# Designing a minibinder against a Flavobacteriaceae sigma factor sensor

The target is the sensor of an ECF-type sigma factor from Flavobacteriaceae, possibly a single domain of it.

Target sequence: MKKITLIIILFISFFGVQAQEDKNKEEHREQIKAMKVAFITQEMQMDAALAQKFWPIYNRYECKKKELHRREHGEIKNIETLSEQEAEKLIQEYQEIENEEYQIKKALFSDLKKIISAKEIIKLQKLESDFNKKLWKEYRDRKDAERKRN

Starting binder: SGETMRGINLVVALVAKNEGVLKVAVKHAREFRDSNDPKVRARAVMLVRAILFSKYEEKTELYNKAGPNGDKVVEVIMAKLIATYERIMKARGE

This is the structural model for those sequences.
């Protein structure tokens, strides 16, 4: 009876830890998305009317891009064990993904031209790069602070 | 009105379920609360409004229909989000 009870407690604890880790990952992704929304809205100086047209468009194409990159698999730990047929298939998959990503971006620009200027679209591209640099800097600074405390 | 307040409370409850979104919204809500600069306050309202709309589109219809009055609805939401976040942090001993 004590051994069965211990096994049940360990099983429940494992699922609890896994569920909390999944929630934390989802919350972190949503936090980054919210930060990006705030950053781009501010730097593009959007009013309410523009933001209401812009964000549905942008989010839809971001969702398509995420779906595309979810298909990217093939962590290759050892190239020496990869067959020539497997390698040829991977080359084709990389080429297909690159073409699809190009088509997604092209469609995004087509839709955005209906609501903002070409100059503003170029500014958006710069702001995406700037946001990524800001995220990387914040990550690095947090790691440096953690090392100093330890 | 009662319908407006029910809509406000729904949005607050939805944001509170995702602490990541809540943290970002509260950051801007505090900038609104703590500043007397009209430009800073207007920007904070605009940024929170954009965050909420981007995540909860249909649930934010109540202030999208209100036009200029939508910002006032967002200000009420911001105050409630600060209070909610502070209650959560206090319950954790933070």
């Amino acid at each position: 009876m004590k051994k069965i009870t211990l096994i049940i407690i360990l099983f429940i604890s494992f699922f609890g830890v896994q569920a909390q880790e999944d929630k934390n990952k989802e919350e972190h992704r949503e936090q980054i998305k919210a930060m990006k929304v705030a950053f781009i809205t501010q730097e593009m100086q959007m009013d309410a009317a523009l933001a209401q047209k812009f964000w549905p468009i942008y989010n839809r194409y971001e969702c398509k891009k995420k779906e595309l990159h979810r298909r990217e698999h093939g962590e290759i730990k050892n190239i020496e064990t990869l067959s020539e047929q497997e390698a040829e298939k991977l080359i084709q998959e990389y080429q297909e993904i690159e073409n699809e990503e190009y088509q997604i971006k092209k469609a995004l620009f087509s839709d955005l031209k209906k609501i903002i200027s070409a100059k503003e679209i170029i500014k958006l591209q710069k702001l995406e790069s700037d946001f990524n640099k800001k995220l990387w800097k914040e990550y690095r600074d947090r790691k440096d602070a953690e090392r100093k405390r330890n | 009105s009662g319908e407006t307040m029910r809509g406000i409370n729904l949005v607050v409850a939805l944001v509170a379920k995702n602490e990541g979104v809540l943290k970002v919204a509260v950051k801007h809500a505090r900038e609104f609360r703590d500043s007397n600069d009209p430009k800073v306050r207007a920007r904070a309202v605009m940024l929170v409004r954009a965050i909420l709309f981007s995540k909860y589109e249909e649930k934010t219809e109540l202030y999208n229909k209100a036009g200029p009055n939508g910002d006032k609805v967002v200000e009420v939401i911001m105050a409630k989000l600060i209070a909610t976040y502070e209650r959560i942090m206090k319950a954790r001993g933070e």

All structures and outcomes described here are computed predictions, and none has been measured in the laboratory.

## Binder helices 5 and 3

Problem: What does the replacement A83P, in binder helix 5, do to predicted binding?

Solution: Predicted affinity is lower, so the starting binder remains the parent sequence. Neither residue makes steady contact with the target, though binder H28 loses its packing on target A38. Proline disrupts helical hydrogen bonding, so the cost probably comes through the binder's fold.

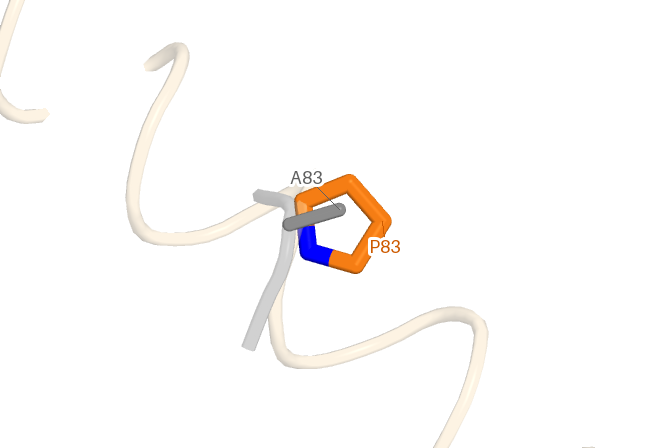
Binder replacement A83P, with the old side chain gray and the new one orange; target residues, blue in these close-ups, are too distant to appear. In every panel, a dashed line is a polar contact in that particular model; some don't hold up in repeat predictions, and the text doesn't count them.

Problem: How does M46K, in binder helix 3, compare?

Solution: It is predicted to improve binding and becomes the parent sequence. Methionine packs against target T41, D47 and A48, whereas lysine only grazes target T41, Q45 and M46. These lighter contacts do not explain the gain, although a charged side chain may suit a partly exposed site.

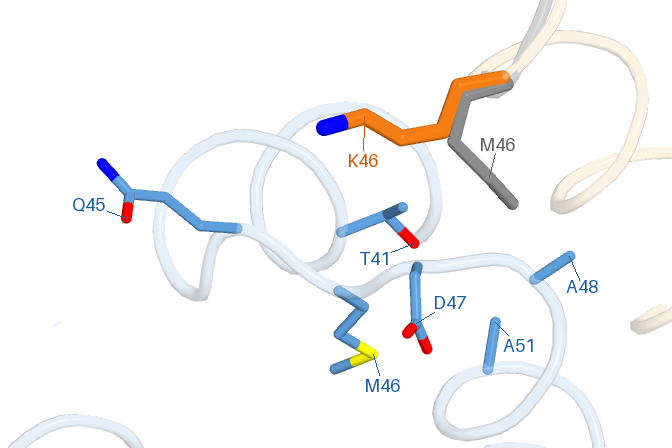
Binder M46K with target T41, Q45, M46, D47, A48 and A51.

Problem: What follows from F53S, further along helix 3?

Solution: Predicted binding is reduced, and F53 stays. The ring rests on target Q52 and P56, while serine makes no lasting contact, and binder I51 loses target A38. Serine is probably too small to cover this surface.

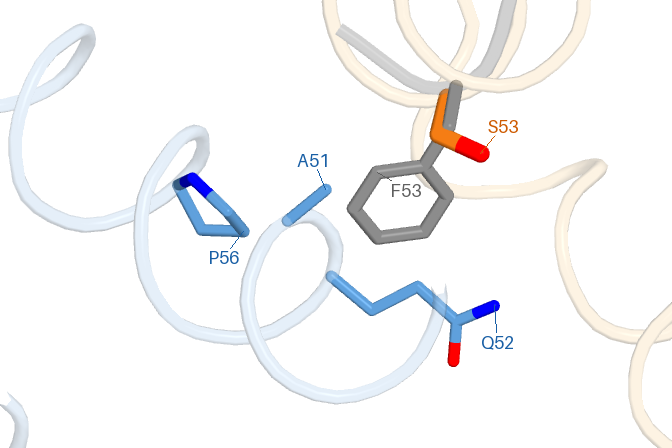
Binder F53S with target A51, Q52 and P56.

## The central face of helix 3

Problem: How does the candidate with S54G fare?

Solution: It is far inferior by the score and is discarded. Serine packs against target V37 and W55 and hydrogen-bonds to target N59 through both side chain and backbone. With glycine, no reliable binding arrangement emerges. Losing the hydroxyl and loosening the helix could both contribute.

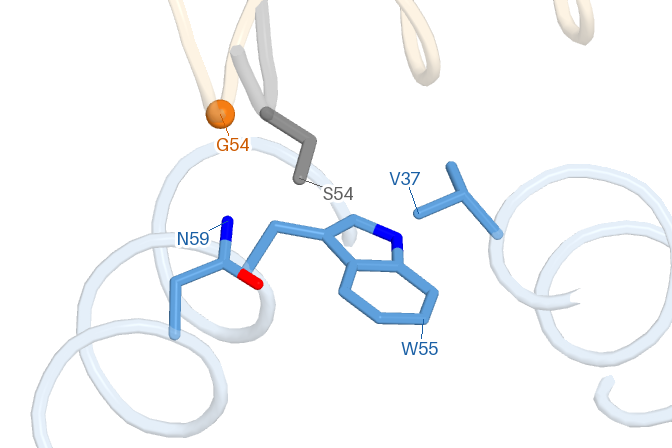
Binder S54G with target V37, W55 and N59.

Problem: What is the effect of R49I, in the same helix?

Solution: Predicted affinity is much lower, so R49 is retained. Both residues pack on target A48, but binder I51 loses target V37 and A38, and binder S54 loses a hydrogen bond to target N59. The branched isoleucine may shift how the helix sits.

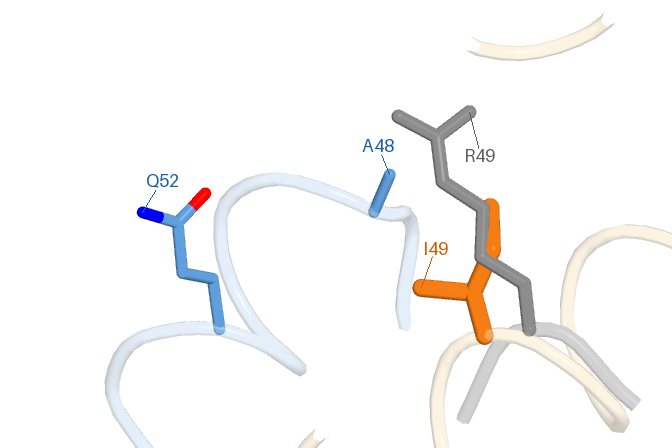
Binder R49I with target A48 and Q52.

Problem: What happens with glutamine at binder position 53, F53Q?

Solution: This replacement is predicted to impair binding and is dropped. Glutamine hydrogen-bonds to the backbone of target A48 and packs on target A51 and Q52. However, the ring's contact with target P56 disappears, and binder I51 leaves target V37 and A38. The polar bond apparently cannot repay the lost nonpolar packing.

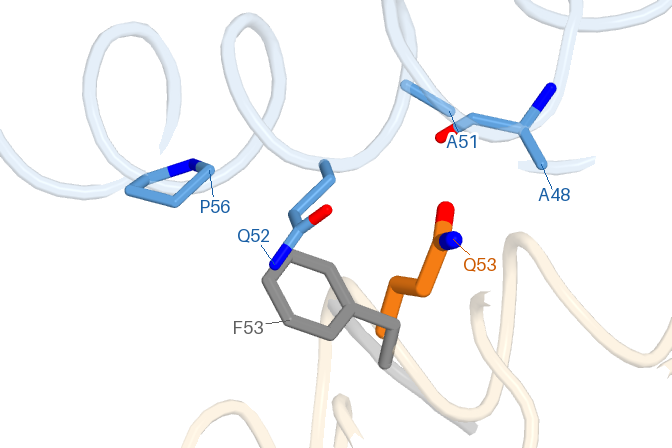
Binder F53Q with target A48, A51, Q52 and P56.

Problem: How does A50Y, in helix 3, affect the prediction?

Solution: Predicted binding is greatly reduced, and A50 stays. Alanine sits against target T41, while the tyrosine candidate cannot be placed confidently on the target. A space suited to a methyl group probably cannot hold an aromatic ring.

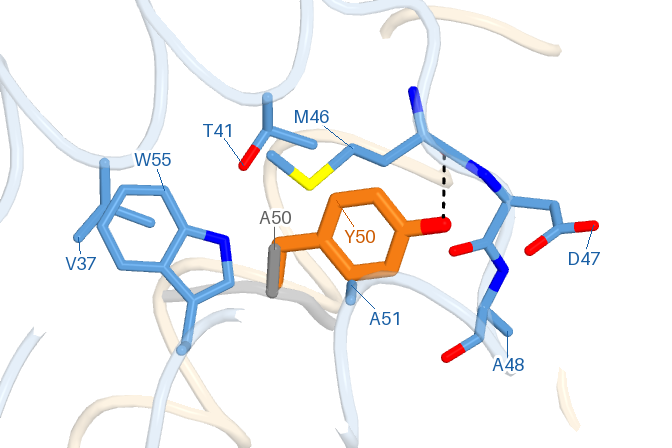
Binder A50Y with target V37, T41, M46, D47, A48, A51 and W55.

Problem: What does leucine do at binder position 54, in S54L?

Solution: Predicted affinity falls sharply, leaving the parent sequence unchanged. No dependable model of the complex results. Leucine lacks the hydroxyl that serine offers target N59, and it may also crowd target V37 and W55.

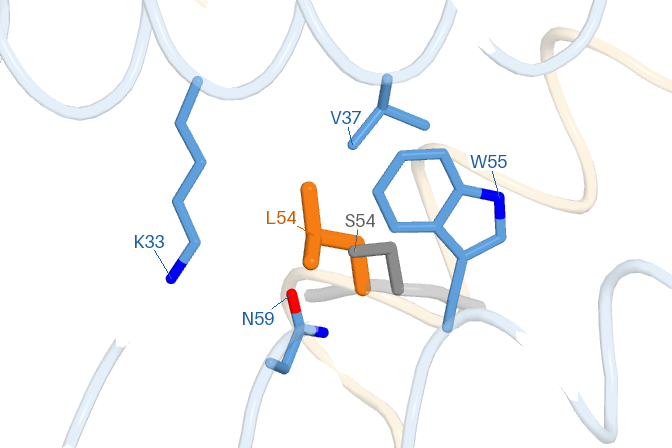
Binder S54L with target K33, V37, W55 and N59.

## Helix 2 and both ends of the helix 3 contact

Problem: How does V24F, in binder helix 2, compare with the parent sequence?

Solution: It is far inferior by the score and is not kept. Valine fits against target Q31, A34 and M35, but with phenylalanine the binder's position becomes uncertain. Both are hydrophobic, so excess bulk is the likely problem.

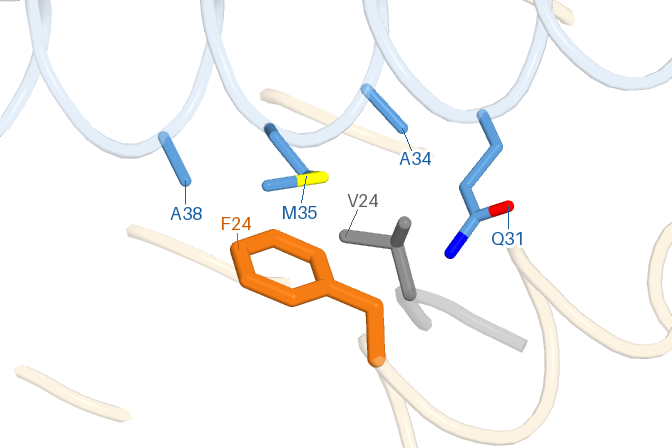
Binder V24F with target Q31, A34, M35 and A38.

Problem: What results from R43Y, early in helix 3?

Solution: The replacement is predicted to impair binding severely, so R43 remains. Tyrosine preserves arginine's packing on target Q42 and adds hydrogen bonds to the backbone of target T41 and Q42. Meanwhile, binder N64 loses its hydrogen bond to target Q52. The binder may shift to accommodate the ring, but the contacts alone hardly explain so large a drop.

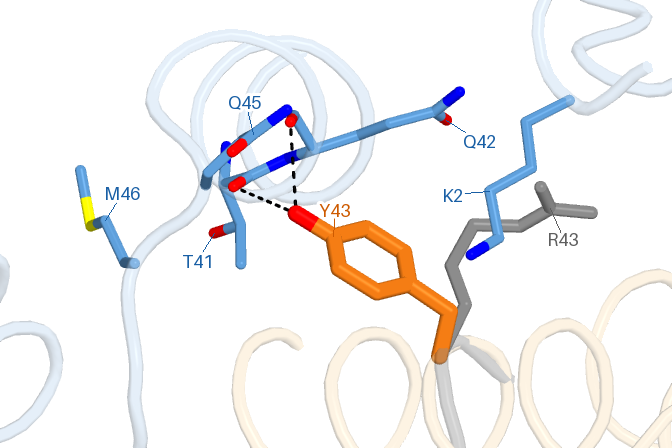
Binder R43Y, with the old binder overlaid on the new pose, and target K2, T41, Q42, Q45 and M46.

Problem: How does the F53L candidate fare?

Solution: Predicted affinity is lower, and phenylalanine is again retained. Leucine packs on target A51 and Q52 but misses P56. Binder K46 settles against target T41, binder I51 trades target A38 for A34, and binder S54 loses a hydrogen bond to target N59. Hydrophobicity alone seems insufficient here, so reach and shape may matter too.

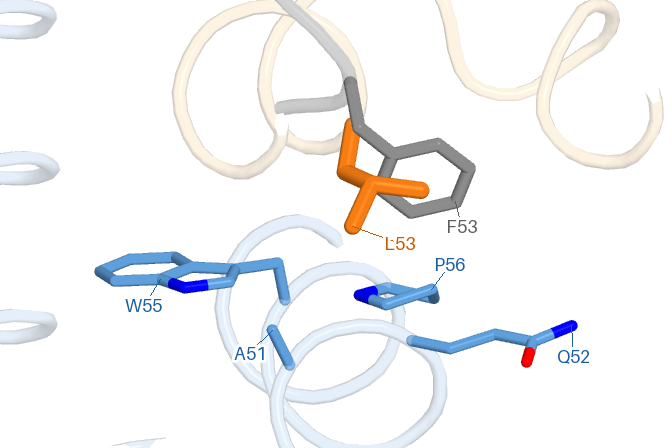
Binder F53L with target A51, Q52, W55 and P56.

Problem: What is the outcome of S54I?

Solution: Predicted binding is much reduced, and S54 stays. Serine's contacts with target V37, W55 and N59 give way to a complex that cannot be modelled with confidence. Together with the glycine and leucine results, this suggests a need for a small side chain that can hydrogen-bond.

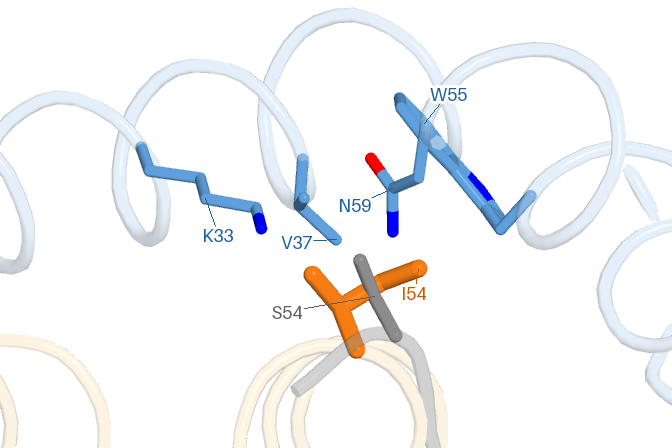
Binder S54I with target K33, V37, W55 and N59.

## Helix 4 and the adjoining helix 3

Problem: What does K59F, in binder helix 4, do?

Solution: Predicted affinity is higher, and this candidate, which also carries M46K, becomes the parent sequence. Neither lysine nor phenylalanine steadily touches the target. Elsewhere, binder K46 gains packing on target T41 and a hydrogen bond to target Q42, and binder I51 gains target A34. Binder H28 and I51 lose target A38, and binder F53 loses target P56. The benefit is presumably indirect, perhaps from altered packing within the binder.

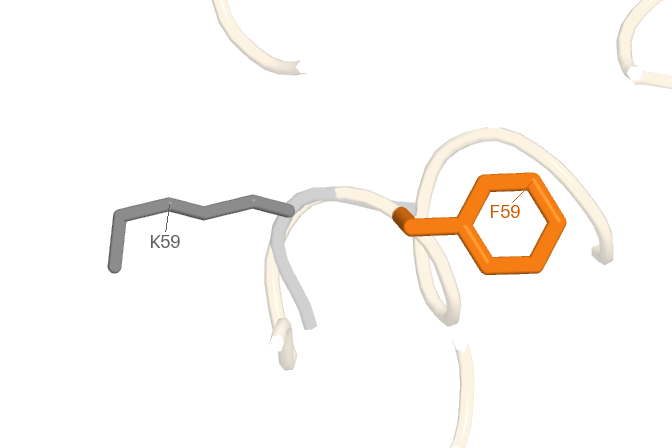
Binder K59F, with no target residue near enough to be drawn.

Problem: How does F53M compare with this parent sequence?

Solution: Predicted binding is essentially unchanged, so F53 is kept. The ring now lies on target A48, A51 and Q52, and methionine preserves the contacts with A51 and Q52. Its long, flexible, nonpolar chain may imitate the ring better than serine, glutamine or leucine, although those were tried before K59F.

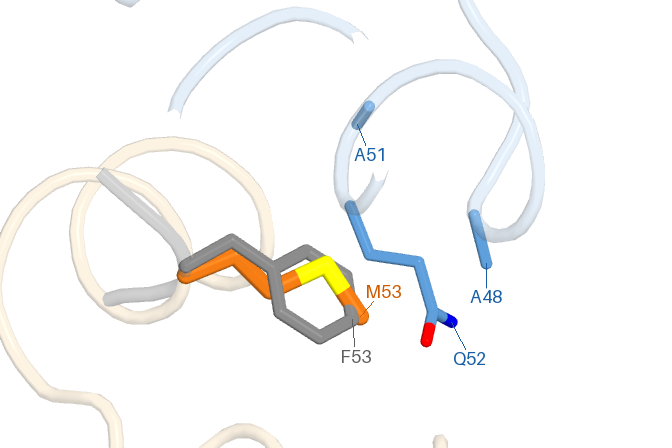
Binder F53M with target A48, A51 and Q52.

Problem: What is the effect of I51V, in helix 3?

Solution: Predicted affinity is about the same, and I51 is retained. Both residues pack on target A34 and V37, so isoleucine's extra carbon appears to add little.

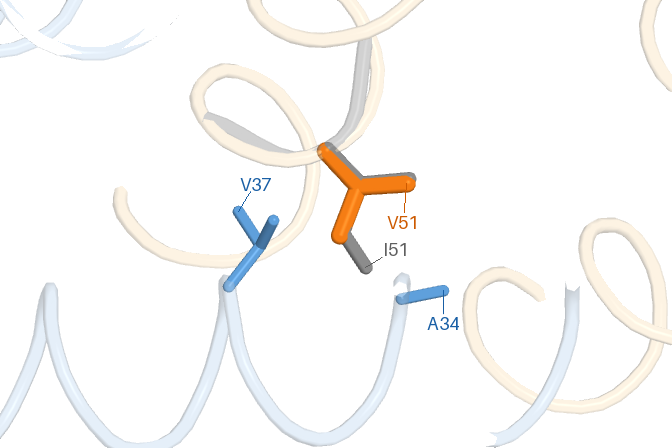
Binder I51V with target A34 and V37.

## What this target wants from a binder

The best design carries M46K/K59F. It is far superior to the start by the score, and its interface is predicted with confidence.

Final binder: SGETMRGINLVVALVAKNEGVLKVAVKHAREFRDSNDPKVRARAVKLVRAILFSKYEEFTELYNKAGPNGDKVVEVIMAKLIATYERIMKARGE

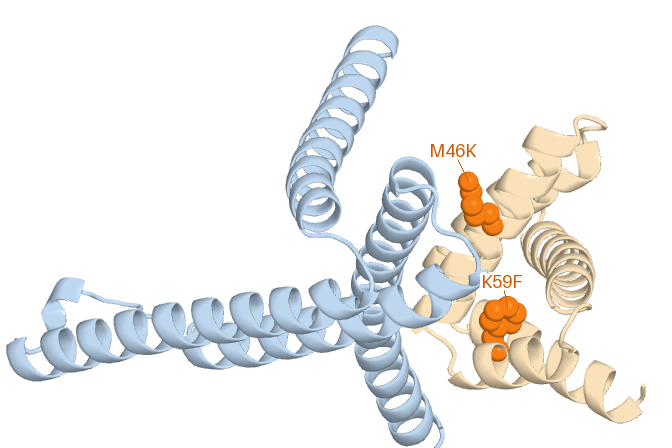
The final complex, with the target pale blue, the binder pale orange and the side chains that differ from the start as orange spheres.

The predictions favor an interface built mainly on binder helix 3, with compact residues where the fit appears tight: A50 against target T41, S54 beside target V37, W55 and N59, and, from helix 2, V24 against target Q31, A34 and M35. Binder position 51 accepts isoleucine or valine against target A34 and V37, and position 53 accepts phenylalanine or methionine against target A51 and Q52.

Long, positively charged residues are favored over the alternatives tried at binder positions 43 and 46, beside target Q42, and at 49, beside target A48. Phenylalanine is favored over lysine at binder position 59, despite making no steady target contact. Other modelled contacts go untested by replacement, including binder L47 on target A38, T41 and Q42, binder K55 in a salt bridge with target E30, and binder N64 hydrogen-bonded to target Q52.

The predictions argue against aromatic rings at binder positions 24, 43 and 50, isoleucine at 49, and glycine or bulky hydrophobic residues at 54. Less strongly, they disfavor serine, glutamine or leucine at 53 and proline at 83. A new hydrogen bond is not enough to raise predicted affinity, so each replacement is best judged across the whole interface.